User: My target is a 2Fe-2S ferredoxin from Hyphomicrobiales: MTRLIVTAGDGTRHEVEAADGLSLMEALRPLDIGIAGECEGSAACASCHVWVADAWIARLPEPEDAEADMLDCAFNTRAGSRLSCQLRVGPELEGLEVTVPHA

My starting antibody Fv is: VH: QVQLVQSGAEVKKPGSSVKVSCKASGGSFKTLSFNWVRQAPGQGLEWMGGIRVLFDFTNYAQKFQGRVTITADKSTSTAYMELSSLRSEDTAVYYCARPSSKGGYGMFDMDVWGQGTTVTVSS VL: QSVLTQPPSASGTPGQRVTISCSGSSSNIGRSLVNWYQQLPGTAPKLLIYDNKKRPSGVPDRFSGSKSGTSASLAISGLQSEDEADYYCAAFDVSTPSLVFGGGIKLTVL

In silico complex, binder last:
Amino acid sequence: MTRLIVTAGDGTRHEVEAADGLSLMEALRPLDIGIAGECEGSAACASCHVWVADAWIARLPEPEDAEADMLDCAFNTRAGSRLSCQLRVGPELEGLEVTVPHA
Amino acid sequence: QVQLVQSGAEVKKPGSSVKVSCKASGGSFKTLSFNWVRQAPGQGLEWMGGIRVLFDFTNYAQKFQGRVTITADKSTSTAYMELSSLRSEDTAVYYCARPSSKGGYGMFDMDVWGQGTTVTVSS
Amino acid sequence: QSVLTQPPSASGTPGQRVTISCSGSSSNIGRSLVNWYQQLPGTAPKLLIYDNKKRPSGVPDRFSGSKSGTSASLAISGLQSEDEADYYCAAFDVSTPSLVFGGGIKLTVL
Repeated sequence: MTRLIVTAGDGTRHEVEAADGLSLMEALRPLDIGIAGECEGSAACASCHVWVADAWIARLPEPEDAEADMLDCAFNTRAGSRLSCQLRVGPELEGLEVTVPHA
Repeated sequence: QVQLVQSGAEVKKPGSSVKVSCKASGGSFKTLSFNWVRQAPGQGLEWMGGIRVLFDFTNYAQKFQGRVTITADKSTSTAYMELSSLRSEDTAVYYCARPSSKGGYGMFDMDVWGQGTTVTVSS
Repeated sequence: QSVLTQPPSASGTPGQRVTISCSGSSSNIGRSLVNWYQQLPGTAPKLLIYDNKKRPSGVPDRFSGSKSGTSASLAISGLQSEDEADYYCAAFDVSTPSLVFGGGIKLTVL
């Protein structure tokens, strides 16, 4: 189990315990806070877009081409923008901080 | 295959600035990340900072904050490191390095290195 | 002083197994993945191990990495003369935040 810290668009903070091996999207979707998986994790949409906190950006795997292409088309992108379907929950993500993108 | 080619050696006076270039060939534009690592003569490796070209995210080692500027030009796939207010202790080989486009690499998994640029600071 | 501590040197004979250590803290090795770099004299460093124990393509399986707590180790089995080099550990330190290297360890093959 890995602890995740998620801030919803309204500022509400959630602490989530997620099973290792899930995608980050799969771990966050049950919170019903605006994280979807319309393309079921294929990186063909941006419905799983999250903002990774600055302290975490360099610690995550580099986005692959499909993720980077989709992020170029996403709304409200920032330096920490990632597709949560492309990140895998594991012990190295303990305490990961993400925010649901908002205007 | 990703390659990094750096600009040539430089001799500088104390108090001046140096700007080293690092041109990438091969690999995807969107996965370009660059790190700058220096090595003084007979000394170990020292990370100076880096940039992820996607959204221009930069990090600087605290030691160099305020003296180093790292930039990237997307149109030429070239990264730059500028170090100002040079001192004799800035004499070193300056490397650019980055992850290749292979899956699972993070920004600091530097499997591609430039040839190094020798910067000598003397009066 | 390097943030990550390595002994200054080690030695071995061809065919031997040697282990190279790297000591850090809870803010770096304790929380972050460890990389190892090999540097032959007069050349740029080469990524030898990433994510604590993974080998890039082209790195022989006689090189292995491990991590326990705030310490990391690089093991070299079947030592060869071309393994004579400097070896650096590296990890991200969340407190500074920055990538940090060990001071390097010179491996001599006798």

Where do they meet?

Advisor: Numbering each chain sequentially, the heavy loops cover an acidic target stretch including E62, D65, D69 and D72, plus a patch around I57, A58 and A79. The light chain reaches target R59. All structures and binding effects here are computed, not measured, and may be mistaken.

User: Heavy L54 grazes target P63, A68, L71 and D72. Would ordering L54W give me a better binder?

Advisor: No, a far worse one is predicted. No reliable pose emerges, perhaps because tryptophan is too bulky to fit against this target helix.

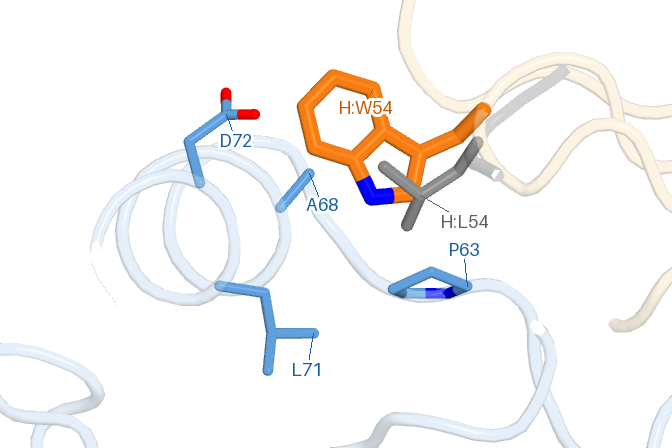
Heavy L54W, with the old side chain gray, the new one orange, and target P63, A68, L71 and D72 blue. The close-ups each come from a single predicted structure, whose polar contacts are dashed; only those that persist from model to model count as bonds in the text.

User: Neither heavy L32 nor light P97 steadily contacts the target. Verdict on heavy L32S/light P97N?

Advisor: Beneficial in the prediction, so both enter the working design. Heavy S32 brushes target E62, and light N97 brushes target A55. Heavy S33 adds a backbone hydrogen bond to E62, while heavy R52 settles against E62 and bonds to the target L60 backbone. Light R31 loses its backbone bond to target R59. The smaller serine may help the heavy loops close around E62, but neither swap can be credited alone.

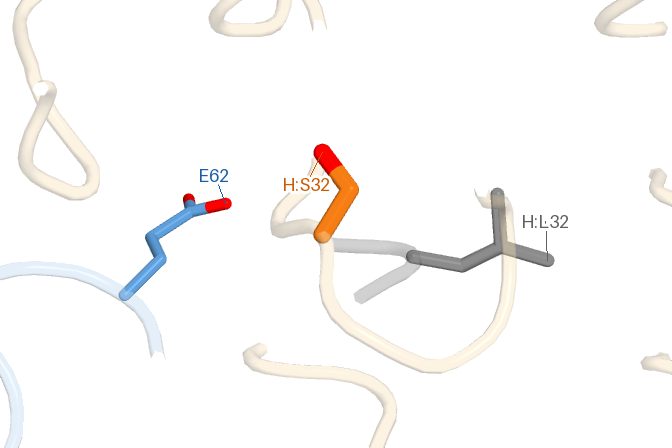
Heavy L32S beside target E62.

User: Heavy T31 lightly touches target E62 through D65, and A68. True or false: T31V weakens binding.

Advisor: False; predicted binding barely shifts. Valine rests against target D65 and probably passes because it matches threonine's size. The working design keeps threonine.

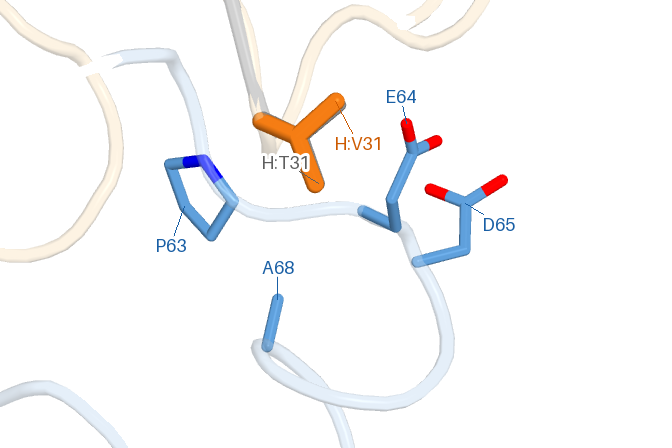
Heavy T31V with target P63, E64, D65 and A68.

User: Heavy R52 bonds to the target L60 backbone and lies against E62, though near the target's positive R82. Weaker or stronger with R52V?

Advisor: Much weaker, as modelled, with no dependable pose. Losing arginine's reach and hydrogen bonding likely outweighs any relief from repulsion.

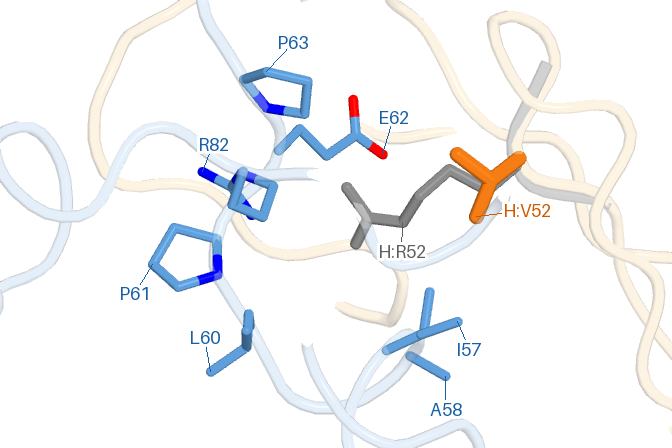
Heavy R52V laid onto the working design's pose, near target L60, E62 and R82.

User: Heavy M107 sits against target A58. How does M107N affect the thermodynamic favourability of binding?

Advisor: It is predicted to fall sharply, and the binder cannot be placed with confidence. Shorter, polar asparagine is probably a poor cover for alanine's methyl group.

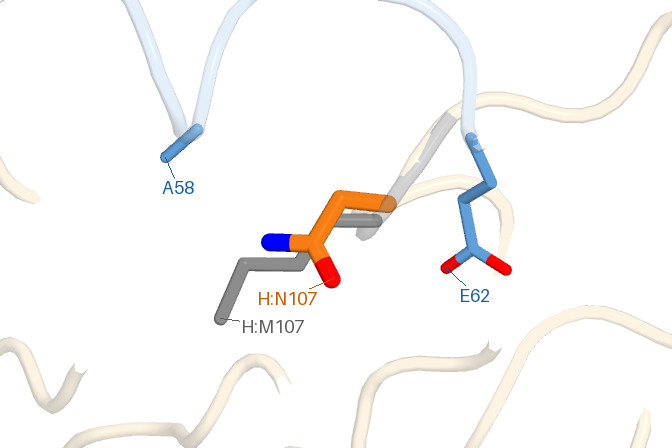
Heavy M107N overlaid on the working design's pose, with target A58 and E62.

User: Heavy F57 lies on target D54, I57 and A79. Would ordering F57Y improve my binder?

Advisor: No, expect an equivalent one. Tyrosine keeps the I57 and A79 contacts and hydrogen-bonds to the D54 backbone, which may only repay the cost of taking its hydroxyl out of water. Phenylalanine stays.

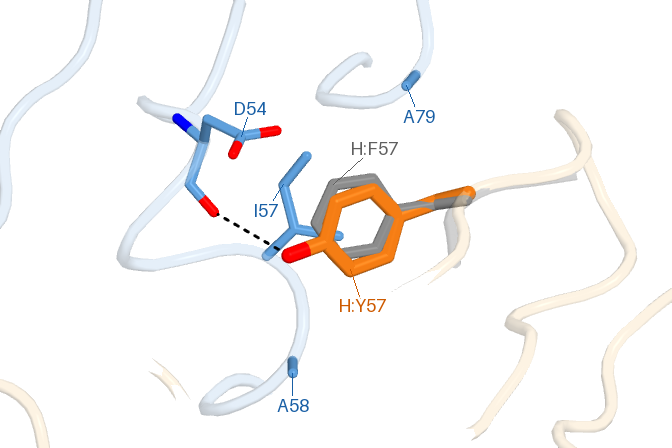
Heavy F57Y among target D54, I57, A58 and A79.

User: Back to heavy T31, skimming target E62 through D65, and A68. Verdict on T31I?

Advisor: Severely detrimental by prediction, leaving no trustworthy pose. Since valine is tolerated, isoleucine's extra carbon seems likelier to be the problem than the missing hydroxyl.

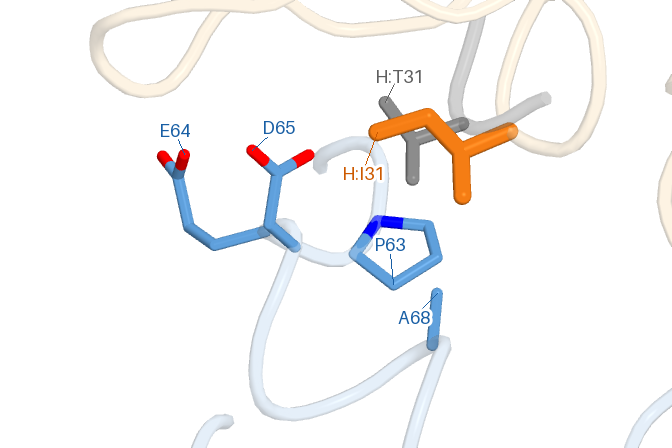
Heavy T31I facing target P63, E64, D65 and A68.

User: Heavy L54 now rests on target A68. True or false: L54F weakens binding.

Advisor: True, it is predicted to weaken. The ring contacts target A68, L71 and D72, but heavy R52 trades its packing on target E62 for I57, and heavy F55 loses target T77. Together with L54W, this suggests that bulk here displaces neighbouring contacts.

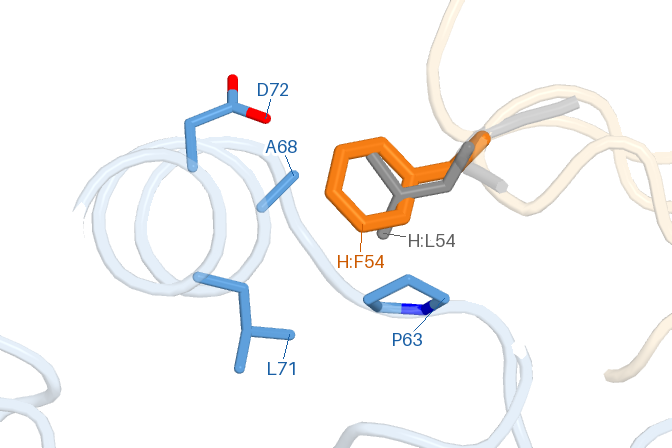
Heavy L54F with target P63, A68, L71 and D72.

User: Heavy S28 hydrogen-bonds to target D65, and heavy R52 engages target L60 and E62. Weaker or stronger with S28H/R52E?

Advisor: Far weaker in the prediction, without a settled pose. Glutamate would plausibly repel target E62, and its side chain cannot donate arginine's hydrogen bond. That fits R52V, although this step cannot separate the two swaps.

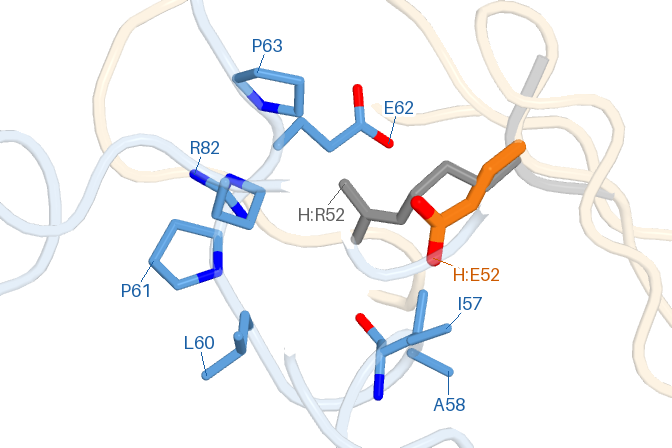
Heavy R52E placed on the working design's pose, near target L60, E62 and R82.

User: Heavy S33 bonds to target E62 through both backbone and side chain. How does S33Y affect the favourability of binding?

Advisor: It drops steeply, as computed, and no convincing pose remains. Tyrosine probably cannot fit where serine's short hydroxyl meets the carboxylate.

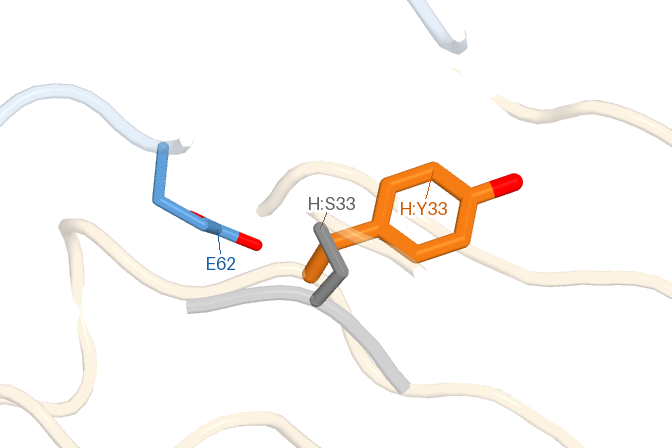
Heavy S33Y beside target E62.

User: Given those same bonds to target E62, would ordering heavy S33A give me a better binder?

Advisor: No, a worse one is predicted. Alanine only grazes E62, with both bonds gone. Smallness alone seems insufficient without the hydroxyl, so serine stays.

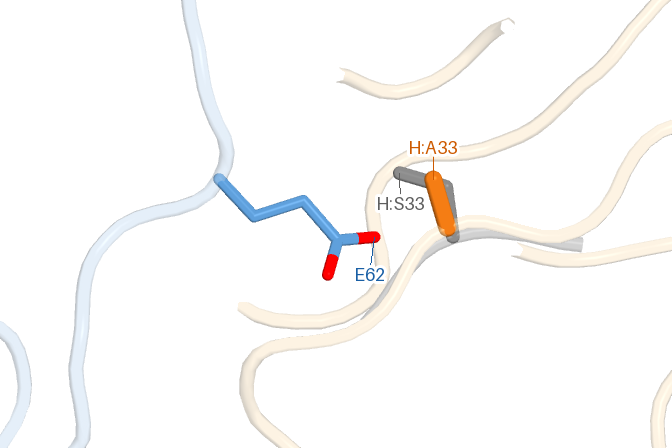
Heavy S33A beside target E62.

User: Heavy G103 just brushes target E64. Verdict on G103L?

Advisor: Neutral, as modelled. Leucine leans on E64, but a greasy contact with a charged side chain probably earns little. The working design keeps glycine.

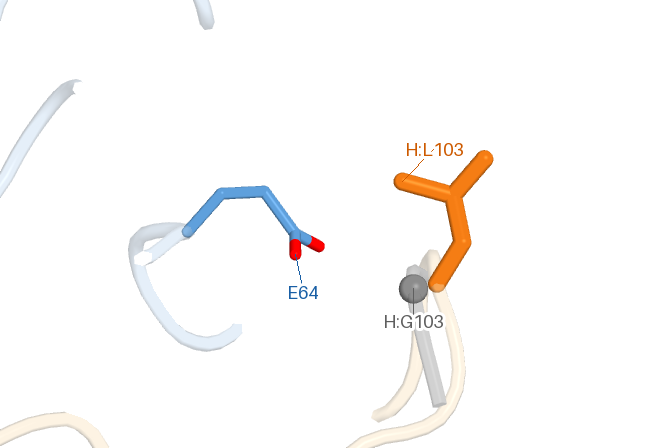
Heavy G103L next to target E64.

User: Heavy F55 lies along target T77, R78, A79 and S81. True or false: F55W weakens binding.

Advisor: False, predicted binding strengthens, and the swap joins the working design. Tryptophan covers target I57, A79, G80 and R82. Heavy T31 gains a hydrogen bond to target D65 and light V94 meets target R59, while heavy K30 loses its salt bridge to target D69 and heavy F57 leaves A79. The broader ring may better span the gap between the I57 helix and the A79 loop.

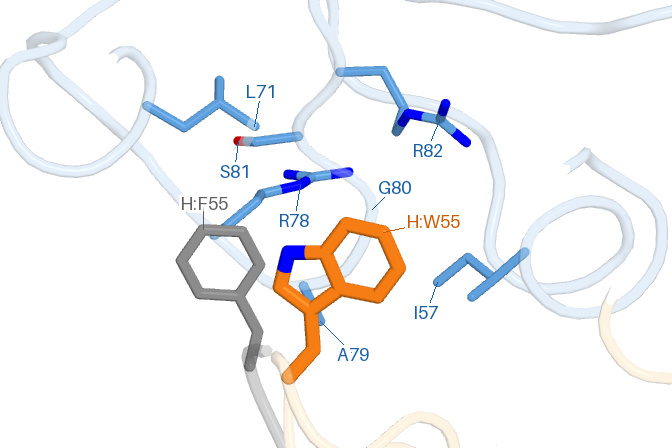
Heavy F55W with target I57, A79, G80 and R82.

User: Heavy K30 retains a salt bridge to target D72. Weaker or stronger with K30R?

Advisor: Stronger, by prediction, and it is carried forward. Arginine pairs with both target D69 and D72, probably because its wide, charged tip can span acids a helical turn apart.

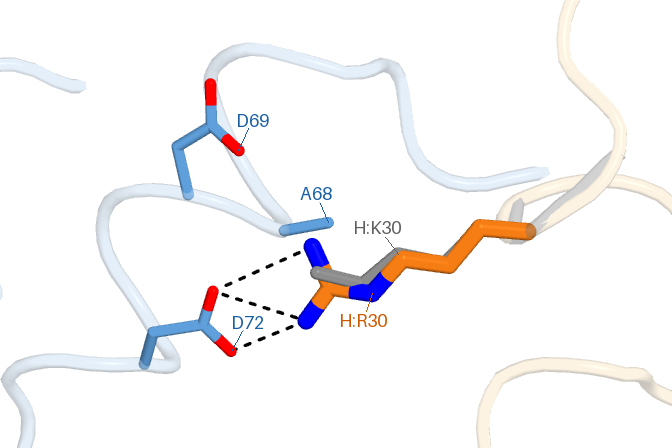
Heavy K30R facing target A68, D69 and D72.

User: Heavy F108 rests against target A58. How does F108W affect the favourability of binding?

Advisor: It is predicted to go down greatly. Tryptophan contacts target A58 and R59, while light V94 loses R59. Crowding where the heavy and light chains meet is possible, but the contacts hardly explain so large a drop.

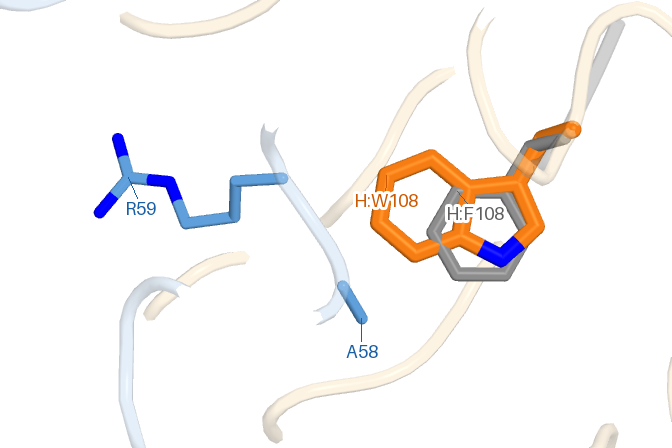
Heavy F108W with target A58 and R59.

User: Heavy K102 has no lasting target contact. Would ordering K102Y improve my binder?

Advisor: No, expect a worse one. Tyrosine makes no steady contact either, and heavy S32 loses a hydrogen bond it has to target E62 in the working design. The cause may be indirect, such as altered loop shape or less positive charge near an acidic surface.

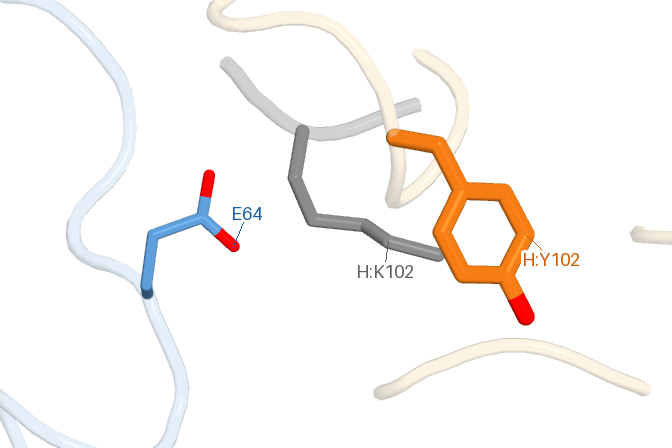
Heavy K102Y with target E64.

User: Which design ranks highest overall?

Advisor: The one with heavy K30R/L32S/F55W and light P97N. It is predicted to bind far better than the start, with a confidently modelled interface.

Its sequence is: VH: QVQLVQSGAEVKKPGSSVKVSCKASGGSFRTSSFNWVRQAPGQGLEWMGGIRVLWDFTNYAQKFQGRVTITADKSTSTAYMELSSLRSEDTAVYYCARPSSKGGYGMFDMDVWGQGTTVTVSS VL: QSVLTQPPSASGTPGQRVTISCSGSSSNIGRSLVNWYQQLPGTAPKLLIYDNKKRPSGVPDRFSGSKSGTSASLAISGLQSEDEADYYCAAFDVSTNSLVFGGGIKLTVL

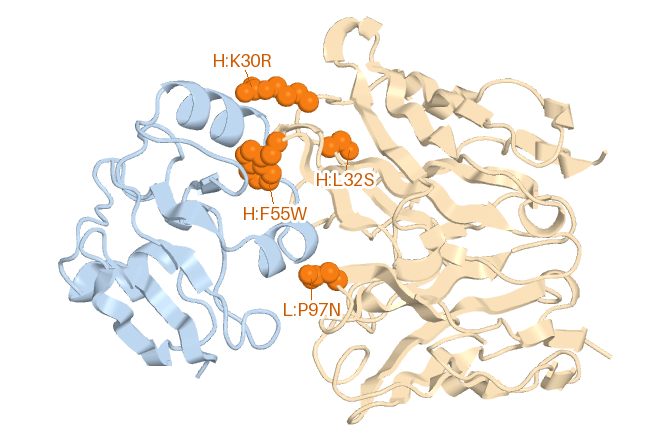
The whole complex, with the target pale blue, the binder pale orange, and side chains differing from the start as orange spheres.

User: What does this target want from a binder?

Advisor: The predictions favour surrounding target E62 with hydrogen-bond partners: small serines at heavy 32 and 33, the heavy Y105 backbone, and heavy R52, which forms a salt bridge with it and also bonds to the target I57 and L60 backbones. Along the acidic helix, they favour heavy R30 for target D69 and D72, with compact heavy S28 and T31 at D65.

Nonpolar contacts need the appropriate size: tryptophan at heavy 55, leucine at heavy 54, phenylalanine or tyrosine at heavy 57, and heavy M107 and F108 over target A58. Light F92 and V94 lie against target R59.

The predictions argue against replacing heavy R52, S33 or K102, putting a short polar residue at heavy 107, or enlarging heavy 31, 54 or 108. Added contact alone is no sign of better predicted binding, especially when neighbours lose theirs.